User: The target is a MoaD family protein from Methanosarcinales: MVIVKFFSTLRNITEVREAIIEQEGSVYDILNALLSNYGDLKEAIFDEKGDIYINILLNGRNIEYLNGPATMVSQHDTLYLFPPIAGG
The starting nanobody, numbered sequentially along its chain, is: QVKLEESGGGLVQAGGSLRLSCAASGRTDRIYFVGWFRQTPGKERELVAAIDWVIREDHYADSVKGRFTISRDNAKSTVYLQMNSLKPEDTAVYYCAAAVRGEGRFYWGPGTQVTVSS
How does it sit?

Expert: Structures here are computed, as is every verdict on whether an edit helps binding. The binder's CDR1 residues Tyr32 and Phe33 cover target Phe7, Ser8, Phe82 and Ile85. In CDR2, Asp52 hydrogen-bonds to target Ser8, Val54 and Ile55 rest against that serine, and Glu57 forms salt bridges with target Arg11 and Arg17. CDR3 reaches target Leu57, Phe82 and Ile85, while framework Leu47 meets target Phe7 and Tyr80.

User: What does Y32H+F33L+F106R do?

Expert: This mutant is predicted to bind much worse, with no reliable pose. The edits alter the binder's aromatic cover and put a charge where Phe106 meets target Leu57 and Phe82, plausibly a poor match for those hydrocarbon side chains.

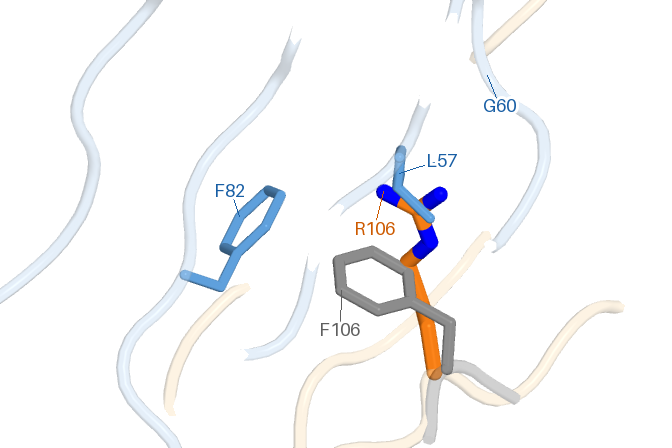
F106R overlaid on the earlier pose near target Leu57, Gly60 and Phe82, with the old side chain gray, the new orange and the target blue. Only one of the repeated predictions is pictured each time, with dashes for its possible hydrogen bonds; the description keeps to bonds found in a majority of the models.

User: And F33L+I55R+R101V?

Expert: Predicted affinity drops sharply, and the model cannot place the binder. Its position 33 loses the ring facing target Phe7 and Phe82, and its new Arg55 may repel target Arg11.

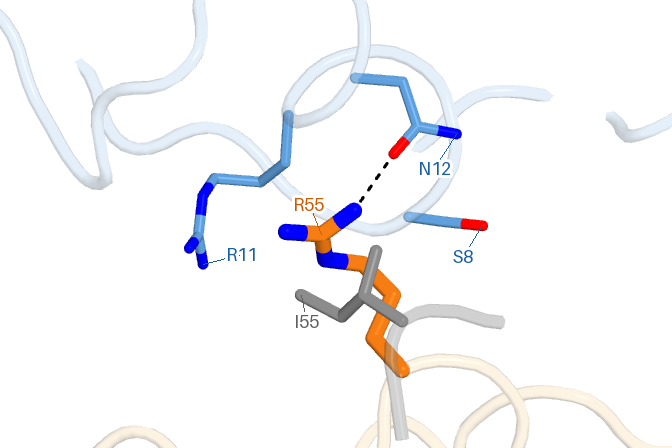
I55R beside target Ser8, Arg11 and Asn12.

User: What about Y32W+E57D+F106Y?

Expert: By the model, it is far less likely to bind, and no dependable pose emerges. Though conservative, the edits enlarge two of the binder's contact rings and shorten the acid reaching target Arg11 and Arg17.

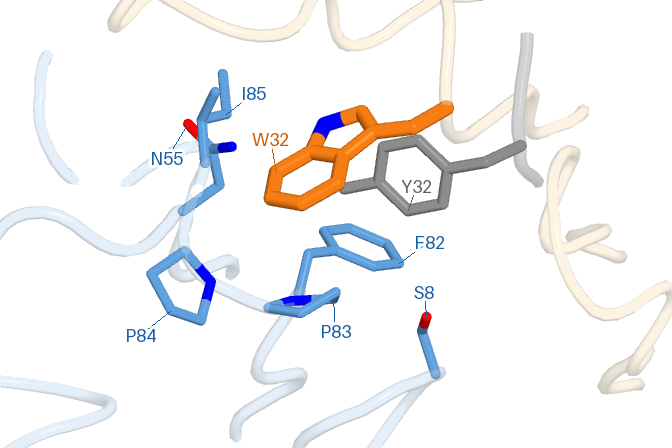
Y32W near target Ser8, Phe82, Pro83 and Ile85.

User: How does F33W+W53Y+G104L fare?

Expert: Predicted affinity increases, making this the running best. Binder Trp33 keeps target Phe7 and Phe82 under a broader ring. In CDR3, where glycine only grazed the target, Leu104 lies against target Tyr53, Ile54, Asn55 and Pro84. The binder's own position 53 makes no stable contact either way, so extra buried surface at 33 or 104 is the likelier cause.

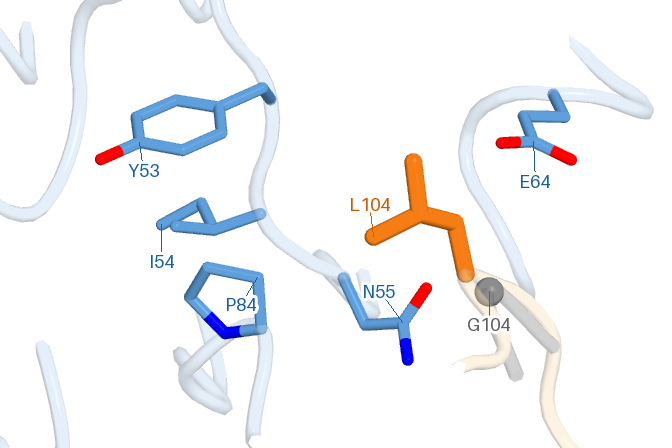
G104L among target Tyr53, Ile54, Asn55 and Pro84.

User: What happens with E57M+R101I+F106P?

Expert: It is predicted to bind far worse, without a trustworthy pose. The edits remove the binder's Glu57 salt bridges, its arginine against target Ile85 and its ring over target Leu57 and Phe82. Their effects cannot be separated.

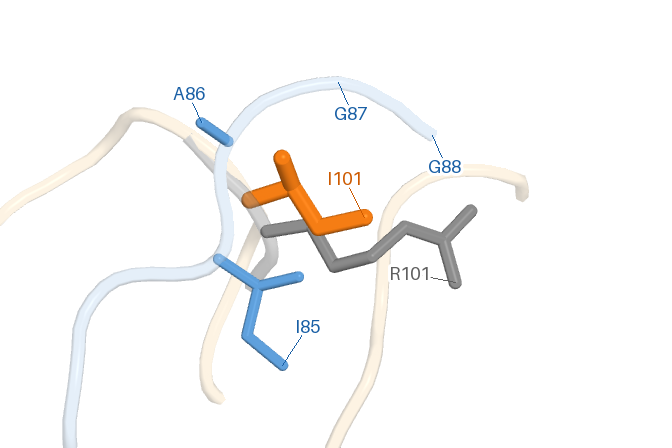
R101I near target Ile85, Ala86 and Gly87.

User: And R30Q+R101Y+L104Y?

Expert: Predicted affinity is lower. Binder Tyr101 still touches target Ile85, and Tyr104 keeps most of leucine's neighbors while hydrogen-bonding through backbone to target Asn55. But Gln30 gives up arginine's contact with target Gly87, and the framework loses target Tyr80 and Leu57, suggesting a poorer overall fit.

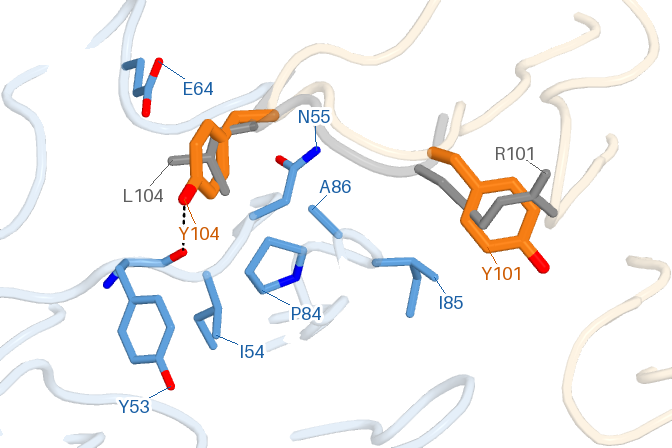
L104Y and R101Y near target Tyr53, Ile54, Asn55, Pro84 and Ile85.

User: What does E57M+R105P+F106P give?

Expert: This mutant is predicted to bind better and becomes the running best. Binder Met57 lies along target Arg11, and framework Asp62 takes over the salt bridge to target Arg17. In CDR3, Pro105 rests on target Asn55 and makes a backbone hydrogen bond to target Asn62, while Pro106 retains target Leu57. E57M and F106P fared badly alongside R101I, so context matters: the adjacent prolines may hold the loop in a suitable shape.

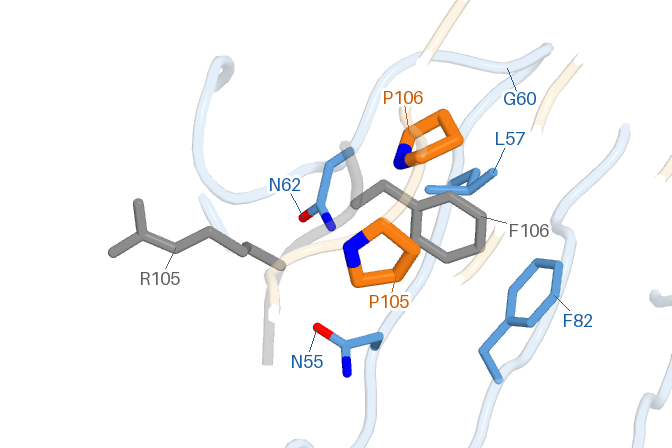
F106P and R105P near target Asn55, Leu57 and Asn62.

User: What about W33I+I55Q+P105L?

Expert: The model finds it much less likely to bind and settles on no pose. The binder loses its ring against target Phe7 and Phe82, turns polar at 55 beside target Ser8, and gives up a loop-constraining proline.

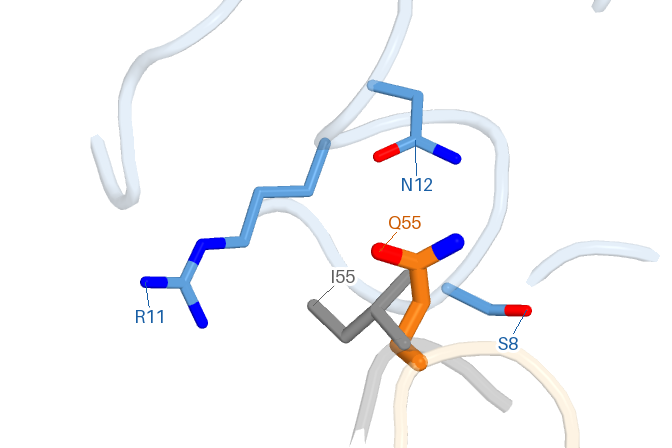
I55Q beside target Ser8, Arg11 and Asn12.

User: And V54Q+M57Q+G102I?

Expert: Predicted affinity decreases steeply. Binder Ile102 gains a backbone hydrogen bond with target Ile85 and touches target Ala86 and Gly87. However, Gln54 leaves target Ser8 for Ile85, Gln57 only brushes target Arg11, and binder Asp52 loses a hydrogen bond to that serine. The CDR2 losses apparently outweigh the gains.

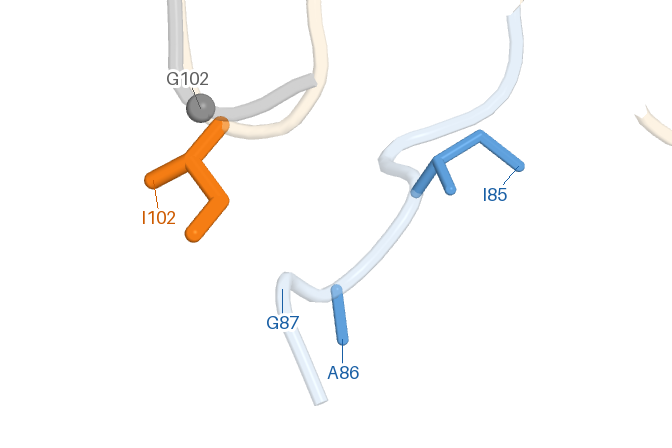
G102I against target Ile85, Ala86 and Gly87.

User: How about Y32G+D52N+P105T?

Expert: It is predicted to bind much worse, with its placement uncertain. Glycine strips the binder's ring from target Ser8, Phe82 and Pro83, asparagine neutralizes the acid bonded to that serine, and threonine probably loosens CDR3.

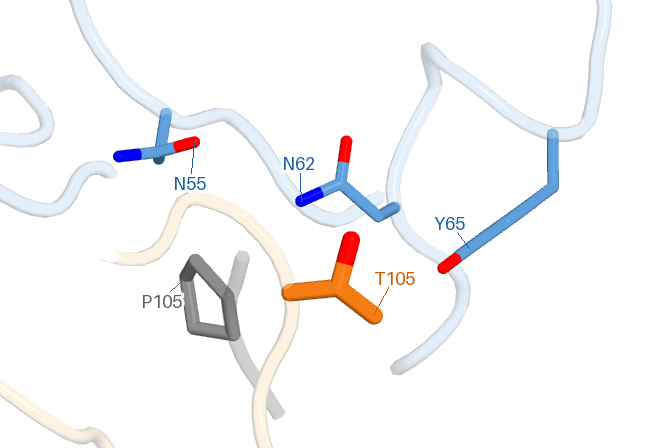
P105T overlaid on the earlier pose near target Asn55, Asn62 and Tyr65.

User: What does Y32W+W33Y+V54T do?

Expert: Predicted affinity is far lower, and no convincing pose remains. Both CDR1 positions stay aromatic, so ring shape may matter against target Phe7 and Phe82, though the binder's added hydroxyl at 54 could also contribute.

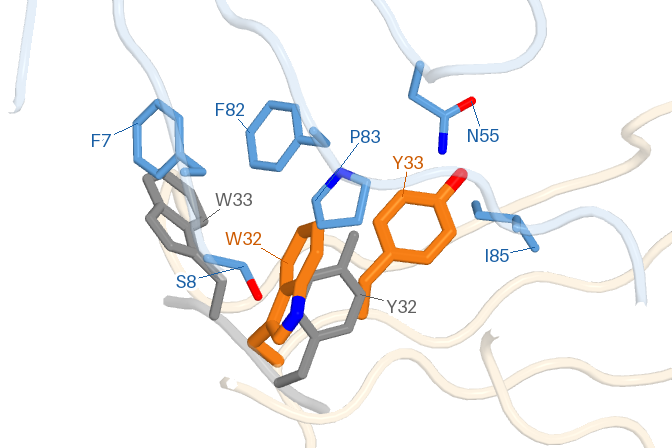
Y32W and W33Y near target Phe7, Ser8, Phe82 and Pro83.

User: And Y32D+H59R+G102S?

Expert: Binding is much less likely, by the model, which yields no firm pose. Binder Asp32 would put a charge by target Phe82 and Pro83, and Arg59 would face target Arg17, previously touched by histidine. Either could be unfavorable.

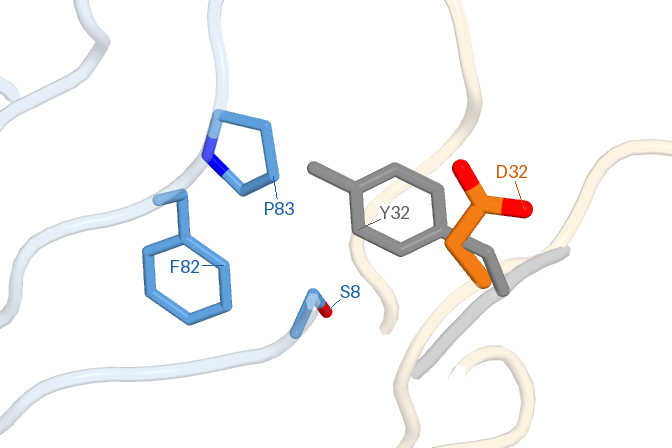
Y32D overlaid on the earlier pose near target Ser8, Phe82 and Pro83.

User: What about W33Y+D52Y+V54I?

Expert: This one is predicted to bind far worse and cannot be placed reliably. A bulky ring replaces the binder's Asp52, probably disrupting its hydrogen bonds to target Ser8, while isoleucine at 54 may crowd the same spot.

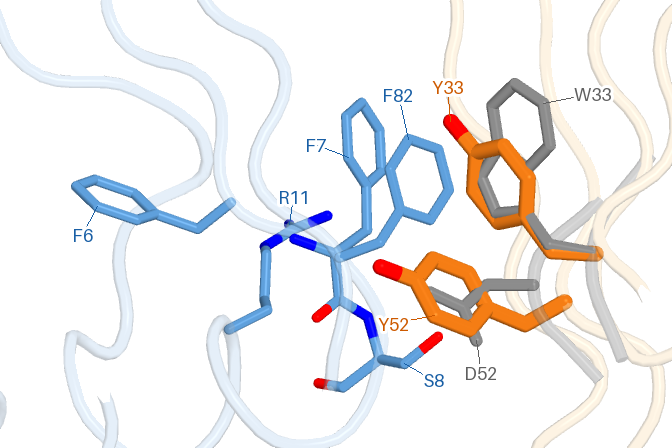
D52Y and W33Y overlaid on the earlier pose near target Phe7, Ser8, Arg11 and Phe82.

User: How does V34I+R56D+R101I do?

Expert: Predicted affinity is higher, so it is the new running best. Binder positions 34 and 56 have no lasting target contact before or after, and Ile101 only skims target Ile85. Elsewhere, binder His59 gains target Phe7 while Tyr32 loses target Phe82. These contacts do not clearly explain the gain.

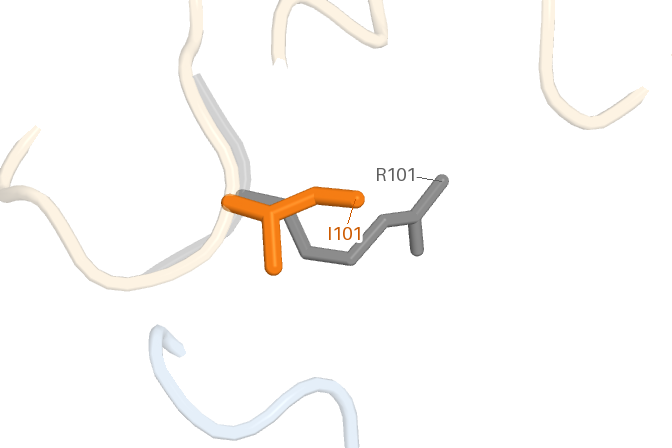
R101I, with no target residue close enough to draw.

User: And I55T+L104F+P105S?

Expert: Predicted affinity falls greatly, leaving no credible pose. Binder Leu104, which now sits against target Glu64, Tyr65 and Ile85, becomes a bulkier ring. The neighboring proline goes, and threonine at 55 offers less nonpolar surface to target Ser8 and Arg11.

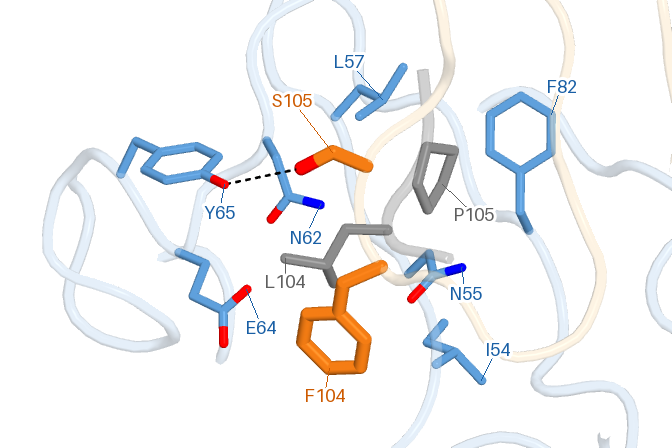
L104F and P105S near target Asn55, Asn62, Glu64 and Tyr65.

User: What does W33F+M57E+I101R give?

Expert: It is predicted to bind worse, even though binder Glu57 restores a salt bridge to target Arg11 and Arg101 contacts target Ile85. Binder Phe33 keeps tryptophan's partners, but Ala99 loses target Phe82, hinting at a looser fit there.

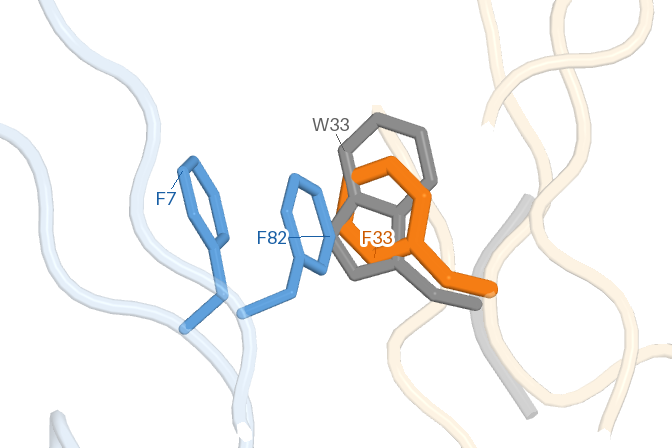
W33F against target Phe7 and Phe82.

User: What about W33T+D52N+I55L?

Expert: By the model, this mutant is far less likely to bind, and its pose is unresolved. Threonine is probably too small to cover target Phe7 and Phe82, and the other edits alter the binder's charge and shape around target Ser8.

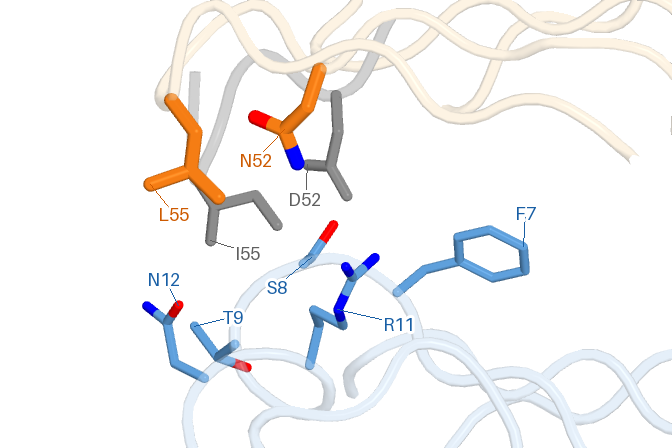
I55L and D52N overlaid on the earlier pose near target Ser8, Thr9 and Arg11.

User: And W33F+I101R+P106F?

Expert: Predicted affinity decreases. Binder Phe106 regains target Phe82, and Arg101 reaches target Ile85 and Gly87. Yet binder Ala99, Leu104 and Pro105 lose target Phe82, Tyr65 and Asn55, respectively. Both mutants combining W33F and I101R lose the Ala99 contact, but neither isolates the cause.

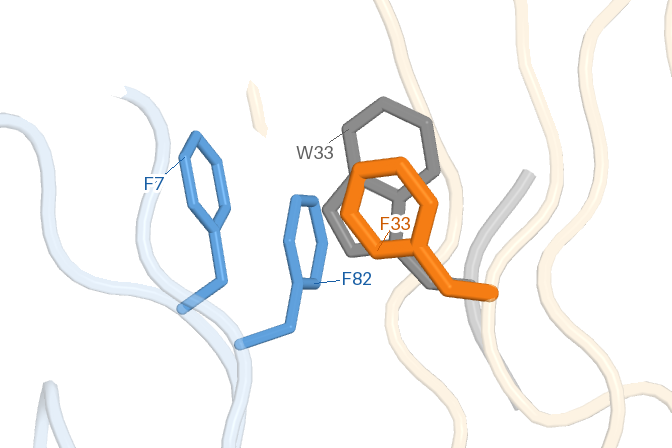
W33F beside target Phe7 and Phe82.

User: How does I55V+M57I+A99P fare?

Expert: It is predicted to bind much worse, with no secure pose. The binder's side chains along target Arg11 get shorter, and proline may distort CDR3 where Ala99 meets target Phe82.

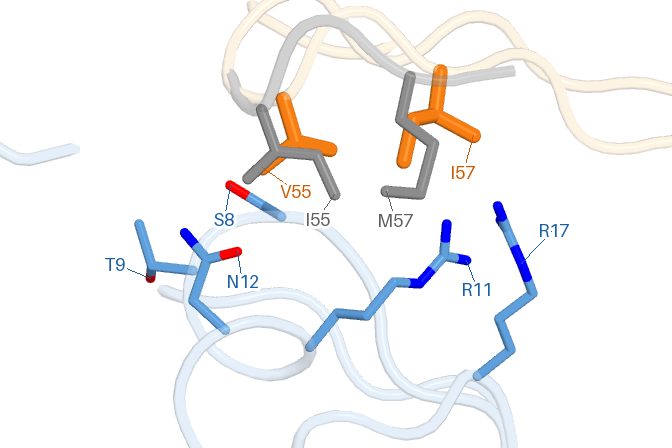
I55V and M57I near target Ser8, Arg11 and Arg17.

User: Which design is best overall?

Expert: The one carrying F33W+V34I+W53Y+R56D+E57M+R101I+G104L+R105P+F106P, which is predicted to bind far better than the start and has a confidently modelled interface. Its sequence is: QVKLEESGGGLVQAGGSLRLSCAASGRTDRIYWIGWFRQTPGKERELVAAIDYVIDMDHYADSVKGRFTISRDNAKSTVYLQMNSLKPEDTAVYYCAAAVIGELPPYWGPGTQVTVSS

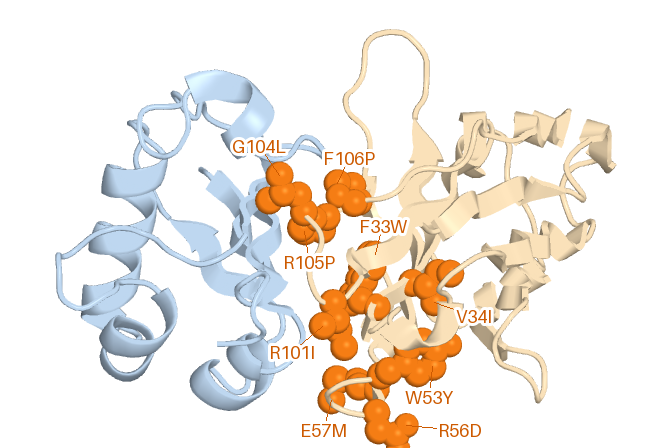
The final complex, with the target pale blue, the binder pale orange and changed side chains as orange spheres.

User: What does this target want from a binder?

Expert: The edits came in groups, so single-position preferences are inferences. The predictions favor aromatic cover of target Phe7, Phe82 and Pro83, supplied by binder Trp33 and Tyr32. Around target Ser8 and Arg11, they favor hydrogen-bonding Asp52 flanked by nonpolar Val54, Ile55 and Met57, with framework Asp62 pairing with target Arg17.

In CDR3, they favor small Ala99 against target Phe82, Gly102 for a backbone hydrogen bond with target Ile85, aliphatic Leu104 against target Tyr65 and Ile85, and prolines at 105 and 106 over target Asn55 and Leu57.

They argue against replacing binder Tyr32, Asp52, Val54 or Ile55, even conservatively, and against a nonaromatic residue or tyrosine at 33. Every mutant with such an edit is predicted to bind much worse, and a new salt bridge or hydrogen bond does not ensure higher predicted affinity when the surrounding fit suffers.